# Substitutions in a minibinder against rat CCL20

The starting design is a helical minibinder of 94 residues that sits against rat C-C motif chemokine 20 (CCL20), mainly through its third and fifth helices. All structures here are computer models, and every effect on binding is estimated from them rather than measured.

Target sequence: SNFDCCLTYTKNVYHHARNFVGFTTQMADEACDINAIIFHLKSKRSVCADPKQIWVKRILHLLSLRTKKM

Starting design: LSEEDLEAILNAIDAGDVEGAMRLIRKYAKRFDEEDVNEVVLFALVLAHYAGMVEEAKRIMRVLEENPSESMRRYVEREARLFYSLIAEYERAN

The predicted pose of the binder on its target:
């Protein structure tokens, strides 16, 4: 695919919620060392996020709302 | 909200200027749409998580709940319930 594994979580997460367009789940028991949510931005950049953090869960919620409304 | 008015609120939250953010939220309360609420709630959660300013994040959420437009009342109520659930989860872990 177009993604290498997240090795760490991205710092300084100042991103508007509307800039997140999708995500991919990374599981630790594959070729990758950590669990991560890989968010995809409108800019085509990716953000490696810790699934345990509440802001991550918030964005996942918002993305789910967009899918249901579409 | 206009881009400029929303950015003023978000920048205040990011800077930890909770009183400034609350003042602006109250000022623009009837003009918020769903996207505006989404952004403010996200920045409040980031404030709680990264700055440890949990009570301040709750104050921001409460001010969003004070006086939403009629069309936004149900949306804000639902998002507030999720916000408080996530805050409680954070508090249990920390």
């Amino acid at each position: 695919s177009n993604f290498d594994c997240c090795l760490t979580y991205t710092k300084n997460v100042y991103h508007h919620a509307r800039n997140f367009v999708g995500f991919t789940t990374q599981m630790a028991d594959e070729a990758c060392d950590i669990n991560a949510i890989i968010f995809h931005l409108k800019s085509k950049r990716s953000v490696c996020a810790d699934p345990k953090q509440i802001w991550v869960k918030r964005i996942l919620h918002l993305l789910s709302l967009r899918t249901k409304k579409m | 909200l206009s881009e400029e008015d929303l950015e003023a609120i978000l920048n205040a939250i990011d800077a930890g200027d909770v009183e400034g953010a609350m003042r602006l939220i109250r000022k623009y309360a009837k003009r918020f749409d769903e996207e505006d609420v989404n952004e403010v709630v996200l920045f409040a959660l980031v404030l709680a998580h990264y700055a440890g300013m949990v009570e301040e994040a709750k104050r921001i959420m409460r001010v969003l709940e004070e006086n939403p437009s009629e069309s936004m009342r149900r949306y804000v109520e639902r998002e507030a319930r999720l916000f408080y659930s996530l805050i409680a989860e954070y508090e249990r872990a920390n």

Binder helix 3 spans two parts of the target: the stretch from Y14 to R18, and the helix carrying I54, W55, R58 and L62. Binder helix 5 lies along that same target helix, meeting I54, K57, R58 and H61. Each candidate is made from the baseline, the best design so far, and compared with it.

## Y75E

Binder Y75, in helix 5, only grazes target L62 and L65. With glutamate in its place, predicted affinity falls sharply. The candidate has no reliable bound arrangement. A charge may be unwelcome beside two leucines, though such light contacts hardly explain so large a loss.

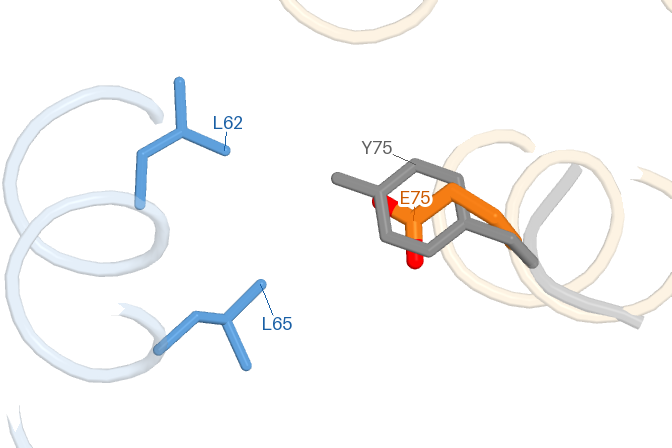
Y75E overlaid on the baseline pose, with the old side chain in gray, the new one in orange and target L62 and L65 in blue. Only one of the repeated predictions is pictured each time, with dashes for its possible hydrogen bonds; the text counts only contacts that most of the models share.

## L86V

Valine replaces binder L86, which rests against target I54, K57 and R58 from helix 5. The candidate is a far poorer predicted binder, and its placement on the target is uncertain. Valine has less reach and suits a helix less well than leucine, and both may matter.

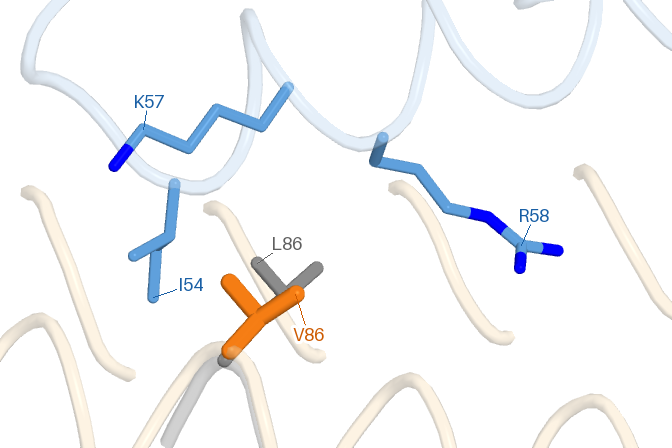
L86V overlaid on the baseline pose beside target I54, K57 and R58.

## E39D and L82H

This candidate shortens binder E39 in helix 3 to aspartate and changes L82 in helix 5 to histidine. E39 touches target H16 and A17, hydrogen-bonds to the backbone of A17 and R18, and forms a salt bridge with R18. L82 leans on target H61.

Predicted affinity rises, and both substitutions enter the baseline. D39 keeps the salt bridge and the bond to the target's A17 backbone, and adds a hydrogen bond to H16. H82 still meets target H61, and now touches and hydrogen-bonds to R58. The new polar contacts probably help, but neither substitution can be credited alone.

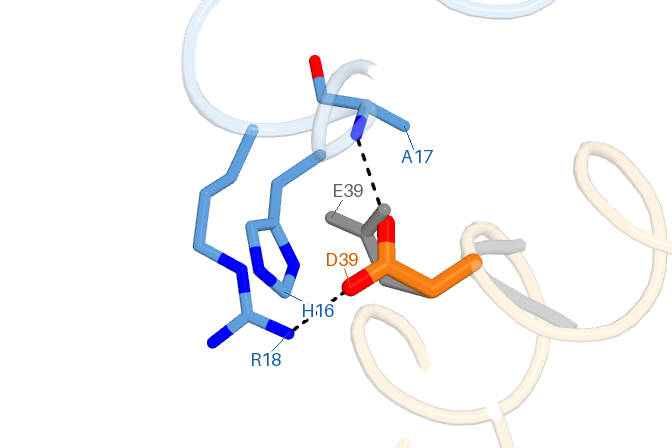
E39D with target H16, A17 and R18.

## V41E

Binder V41, which lies against target R58 from helix 3, becomes glutamate. Predicted affinity is much lower, and no dependable complex emerges. Although an acid could pair with arginine, this position may need a compact nonpolar group against the side of that residue.

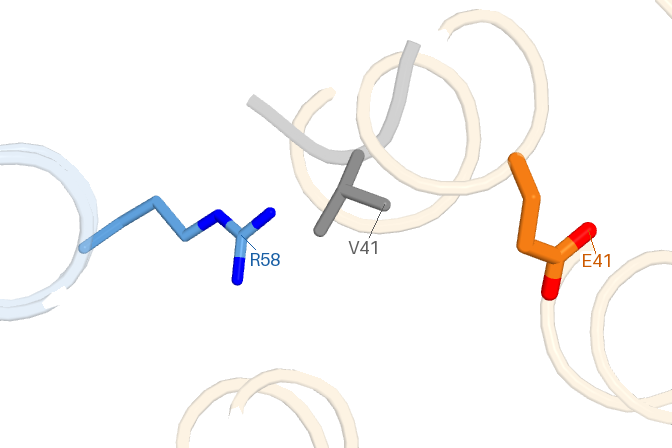
V41E overlaid on the baseline pose next to target R58.

## H82V

Binder H82 touches target R58 and H61 and hydrogen-bonds to R58. Changing it to valine gives a poorer predicted binder. V82 reaches only H61, and binder E79 also stops nestling against R58. Weaker engagement of that arginine is the likely cost.

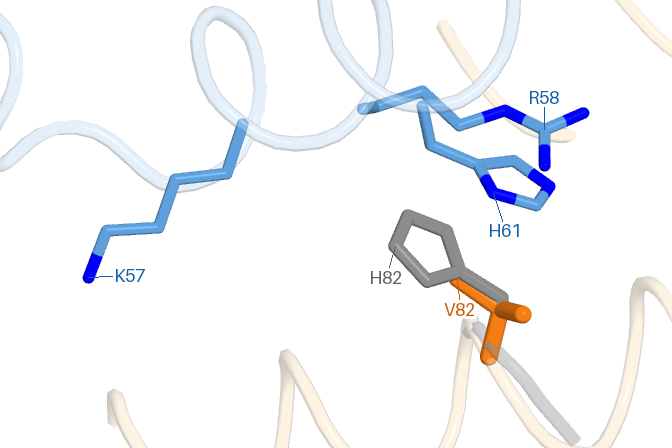
H82V with target K57, R58 and H61.

## F43N

Asparagine replaces binder F43, a helix 3 residue whose ring rests on target Y14. Predicted affinity rises substantially, and F43N is carried forward.

N43 sits against target H15 and hydrogen-bonds to both its backbone and its side chain. Binder D14 shifts from target Y14 to H15, while binder L42 gains contact with H15 and loses it with R58. A small amide, able to donate and accept hydrogen bonds, seems to fit this loop better than a bulky nonpolar ring.

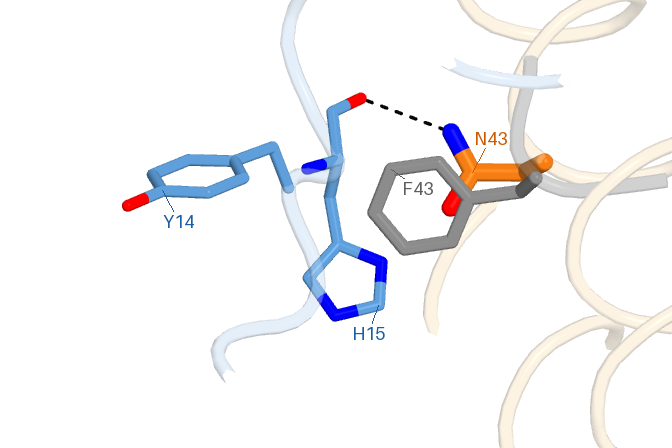
F43N with target Y14 and H15.

## D39Y

Binder D39 hydrogen-bonds to target H16 and the A17 backbone and pairs with the charge of R18. With tyrosine here, predicted affinity falls steeply. The binding mode is unresolved, plausibly because a large neutral ring cannot reproduce the close polar contacts of a carboxylate.

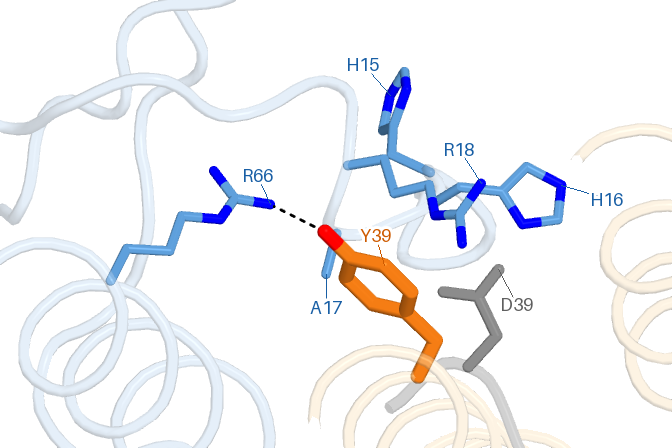
D39Y with target H15, H16, A17, R18 and R66.

## E35V

In helix 3, binder E35 lies against target R18 and hydrogen-bonds to it through its own backbone. The valine candidate is a much poorer predicted binder, with no well-defined position on the target. Valine could in principle keep a backbone bond, so the loss may reflect the missing negative charge or a less stable helix.

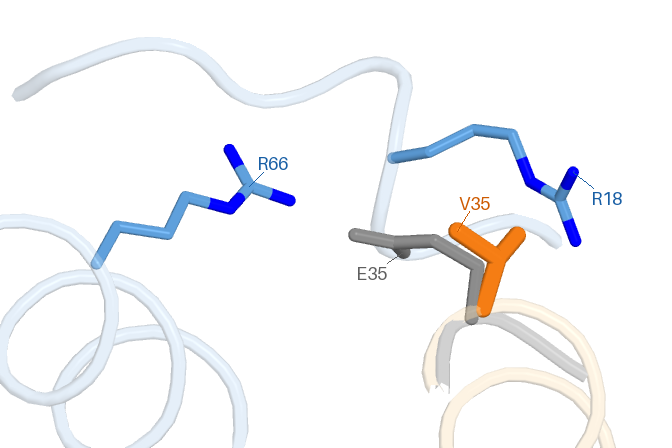
E35V overlaid on the baseline pose with target R18 and R66.

## E89K

Lysine replaces binder E89, which runs alongside target K57 from helix 5 and forms a salt bridge with it. Predicted affinity is far lower, and the modelled complex is unreliable. The reversal probably turns an attraction into repulsion between two lysines.

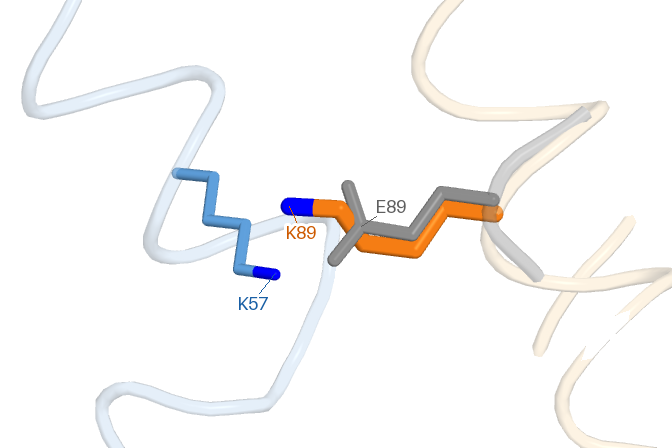
E89K overlaid on the baseline pose opposite target K57.

## V41Y

Here binder V41, in contact with target R58, becomes tyrosine. A large fall in predicted affinity follows, leaving no trustworthy view of the new contacts. Both tyrosine and glutamate are longer and more polar than valine, which suggests a tight space suited to a small hydrophobic side chain.

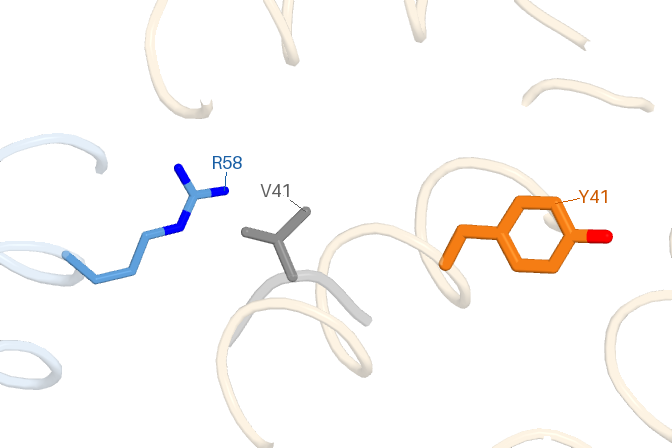
V41Y overlaid on the baseline pose next to target R58.

## D39W

Tryptophan takes the place of binder D39, the polar partner of target H16, A17 and R18. This is a far poorer predicted binder, and it finds no convincing fit. As with tyrosine, added bulk and lost charge are the likely causes.

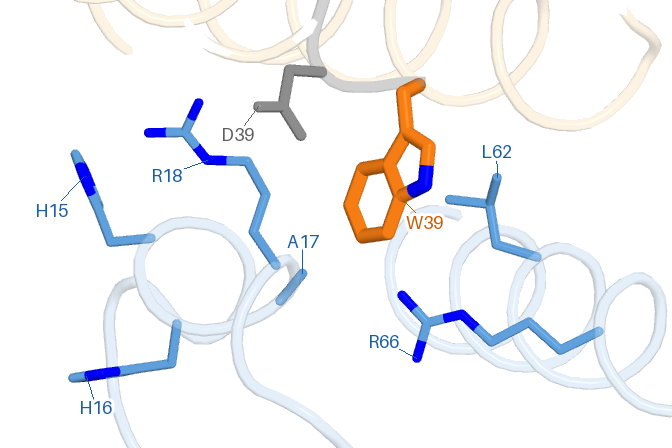
D39W with target H15 through R18, L62 and R66.

## Y50Q

Binder Y50, in helix 3, rests on target V13 and W55 and hydrogen-bonds to Q53 and W55. When it becomes glutamine, predicted affinity falls a long way. How the candidate would sit is unclear. Glutamine can form hydrogen bonds, but probably cannot replace the ring's reach and broad surface.

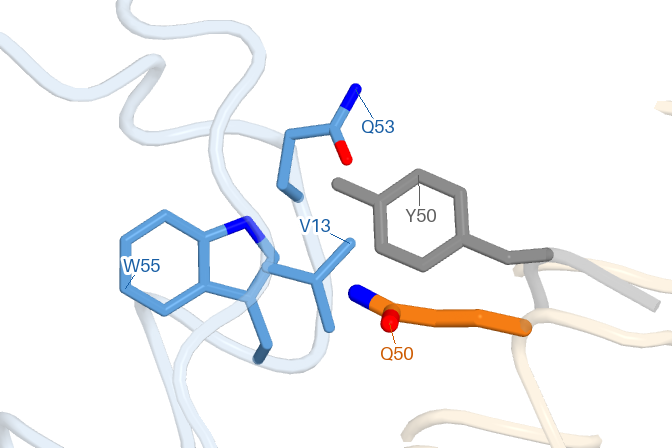
Y50Q overlaid on the baseline pose with target V13, Q53 and W55.

## H82Y

Tyrosine replaces binder H82, which contacts target H61 and hydrogen-bonds to R58. Predicted affinity is much lower, with no settled bound structure. Since valine also loses ground here, histidine may offer a useful middle size, reaching R58 with a polar atom without crowding the target helix.

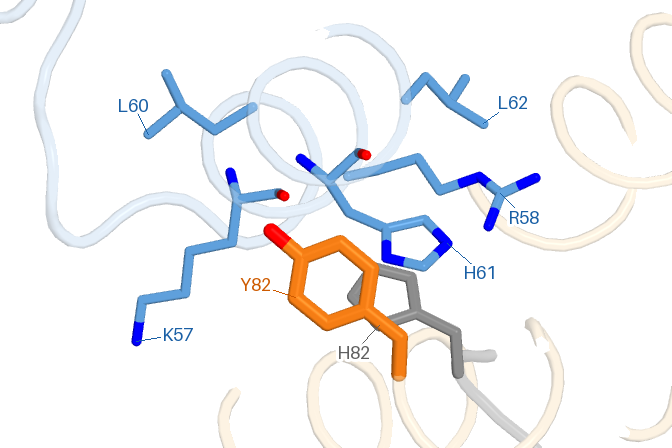
H82Y overlaid on the baseline pose with target K57, R58, L60, H61 and L62.

## L86A

Binder L86, seated against target I54, K57 and R58, is trimmed to alanine. Predicted affinity falls. A86 touches only I54, and binder Y50 loses its hydrogen bond to target W55. Leucine's reach appears useful, but size cannot be everything, because valine costs more against its own, earlier baseline. Alanine's greater ease in a helix may soften the loss.

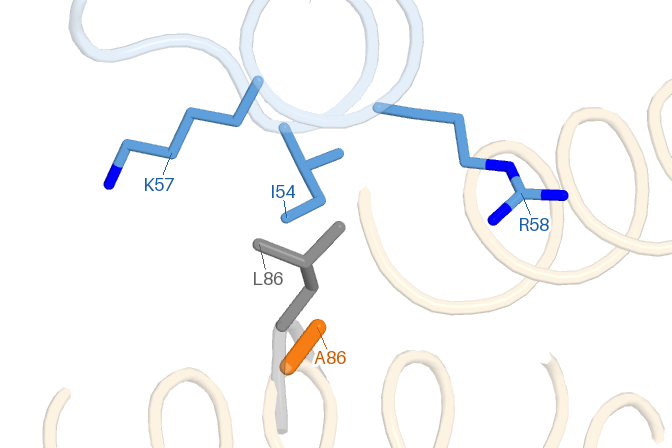
L86A with target I54, K57 and R58.

## D39N and L45F

Two helix 3 residues change together: binder D39 to asparagine and L45 to phenylalanine. D39 engages target H16, A17 and R18, while L45 lies against target I54 and R58. The pair makes a much poorer predicted binder that cannot be placed with confidence. Removing the charge, crowding the target helix with a ring, or both could be responsible.

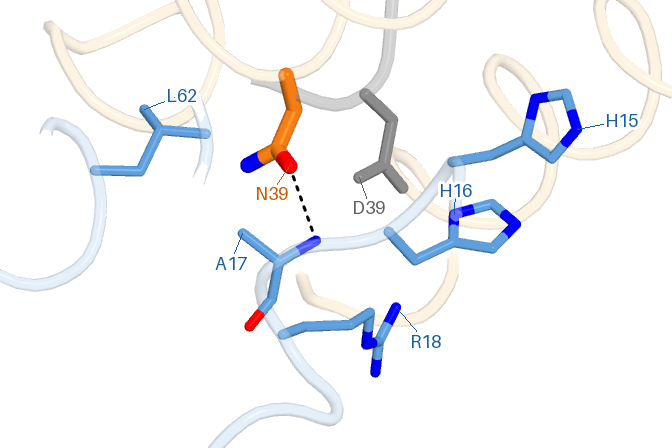
D39N with target H15 through R18 and L62.

## L42T and Y90S

Binder L42 in helix 3 becomes threonine, and Y90 in helix 5 becomes serine. L42 fits among target H15, A17 and I59, and Y90 touches target I54.

Predicted affinity falls heavily. T42 gives up the leucine's contacts and instead touches and hydrogen-bonds to target R58, while S90 still meets I54. The new bond probably does not repay the lost nonpolar surface, although each substitution's share is unknown.

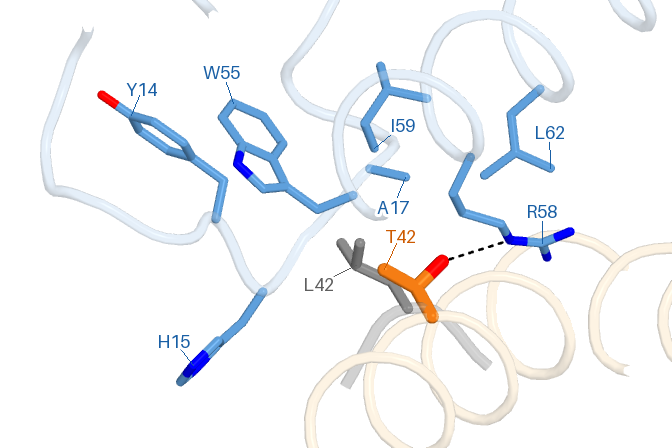
L42T with nearby target residues, including H15, A17, W55, R58 and I59.

## H49E

Binder H49, in helix 3, hydrogen-bonds to target Q53 and touches I54. With glutamate here, predicted affinity is higher, and H49E joins the baseline.

E49 lies against target Q53 and I54 and hydrogen-bonds to the backbone of I54 and W55. Binder L42 also regains contact with target R58. The carboxylate likely caps the start of the target helix, where backbone NH groups lack partners within the helix.

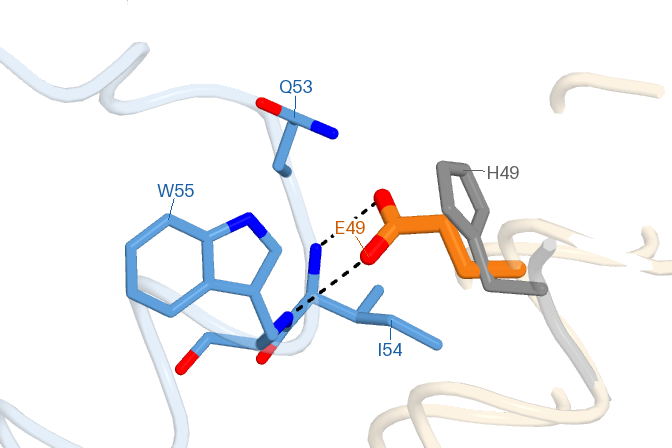
H49E with target Q53, I54 and W55.

## Y50N

Asparagine replaces binder Y50, which contacts target V13 and W55 and hydrogen-bonds to Q53 and W55. The candidate is a poorer predicted binder. N50 merely brushes Q53, apparently too short to do the tyrosine's work. The contacts do not explain why this loss is milder than that of glutamine on the previous baseline.

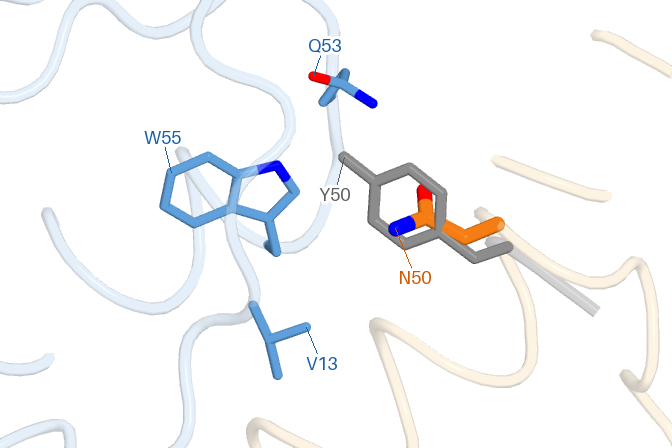
Y50N with target V13, Q53 and W55.

## The design with E39D, F43N, H49E and L82H

The best design in the series carries these four substitutions and is a far better predicted binder than the starting design. Its interface is modelled with confidence.

Final sequence: LSEEDLEAILNAIDAGDVEGAMRLIRKYAKRFDEEDVNDVVLNALVLAEYAGMVEEAKRIMRVLEENPSESMRRYVEREARHFYSLIAEYERAN

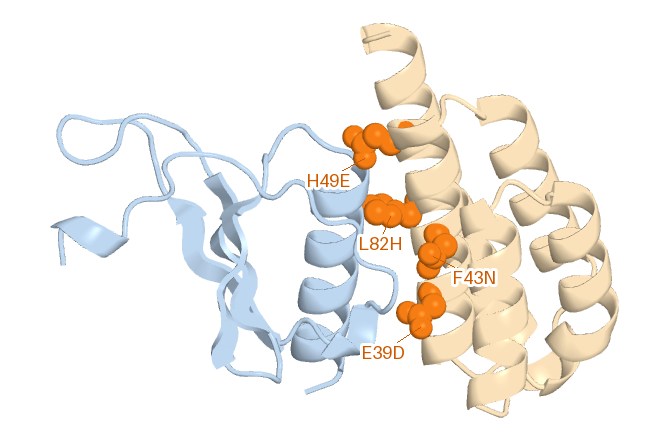
The whole final complex, with the target in pale blue, the binder in pale orange and the side chains that differ from the start as orange spheres.

## What this target wants from a binder

The predictions favor short polar side chains facing target H15 to R18: asparagine at binder position 43 to bond with H15, and an acid at 39 to pair with R18. Aspartate fills the latter role, though its gain over glutamate is seen only together with L82H. Along the target helix, they favor glutamate at binder position 49 for the backbone of I54 and W55, and histidine at 82 for R58 and H61.

Between these polar anchors, the modelled interface rests on nonpolar contacts from binder V41, L42, L45 and L86, chiefly with target I54 and R58. Position 41 does best with compact valine and 86 with leucine, while 50 does best with a tyrosine that reaches target V13, Q53 and W55. Support for binder L42, L45 and Y90 is less direct, since they change only in pairs. Binder E35 and E89 complement the positive charges of target R18 and K57.

The predictions argue against removing or reversing those charges, putting large rings at binder positions 39, 41 or 82, and shortening 50 or 86. They also disfavor adding acid indiscriminately to suit this basic surface: glutamate raises predicted affinity at 49 but lowers it greatly at 41 and 75.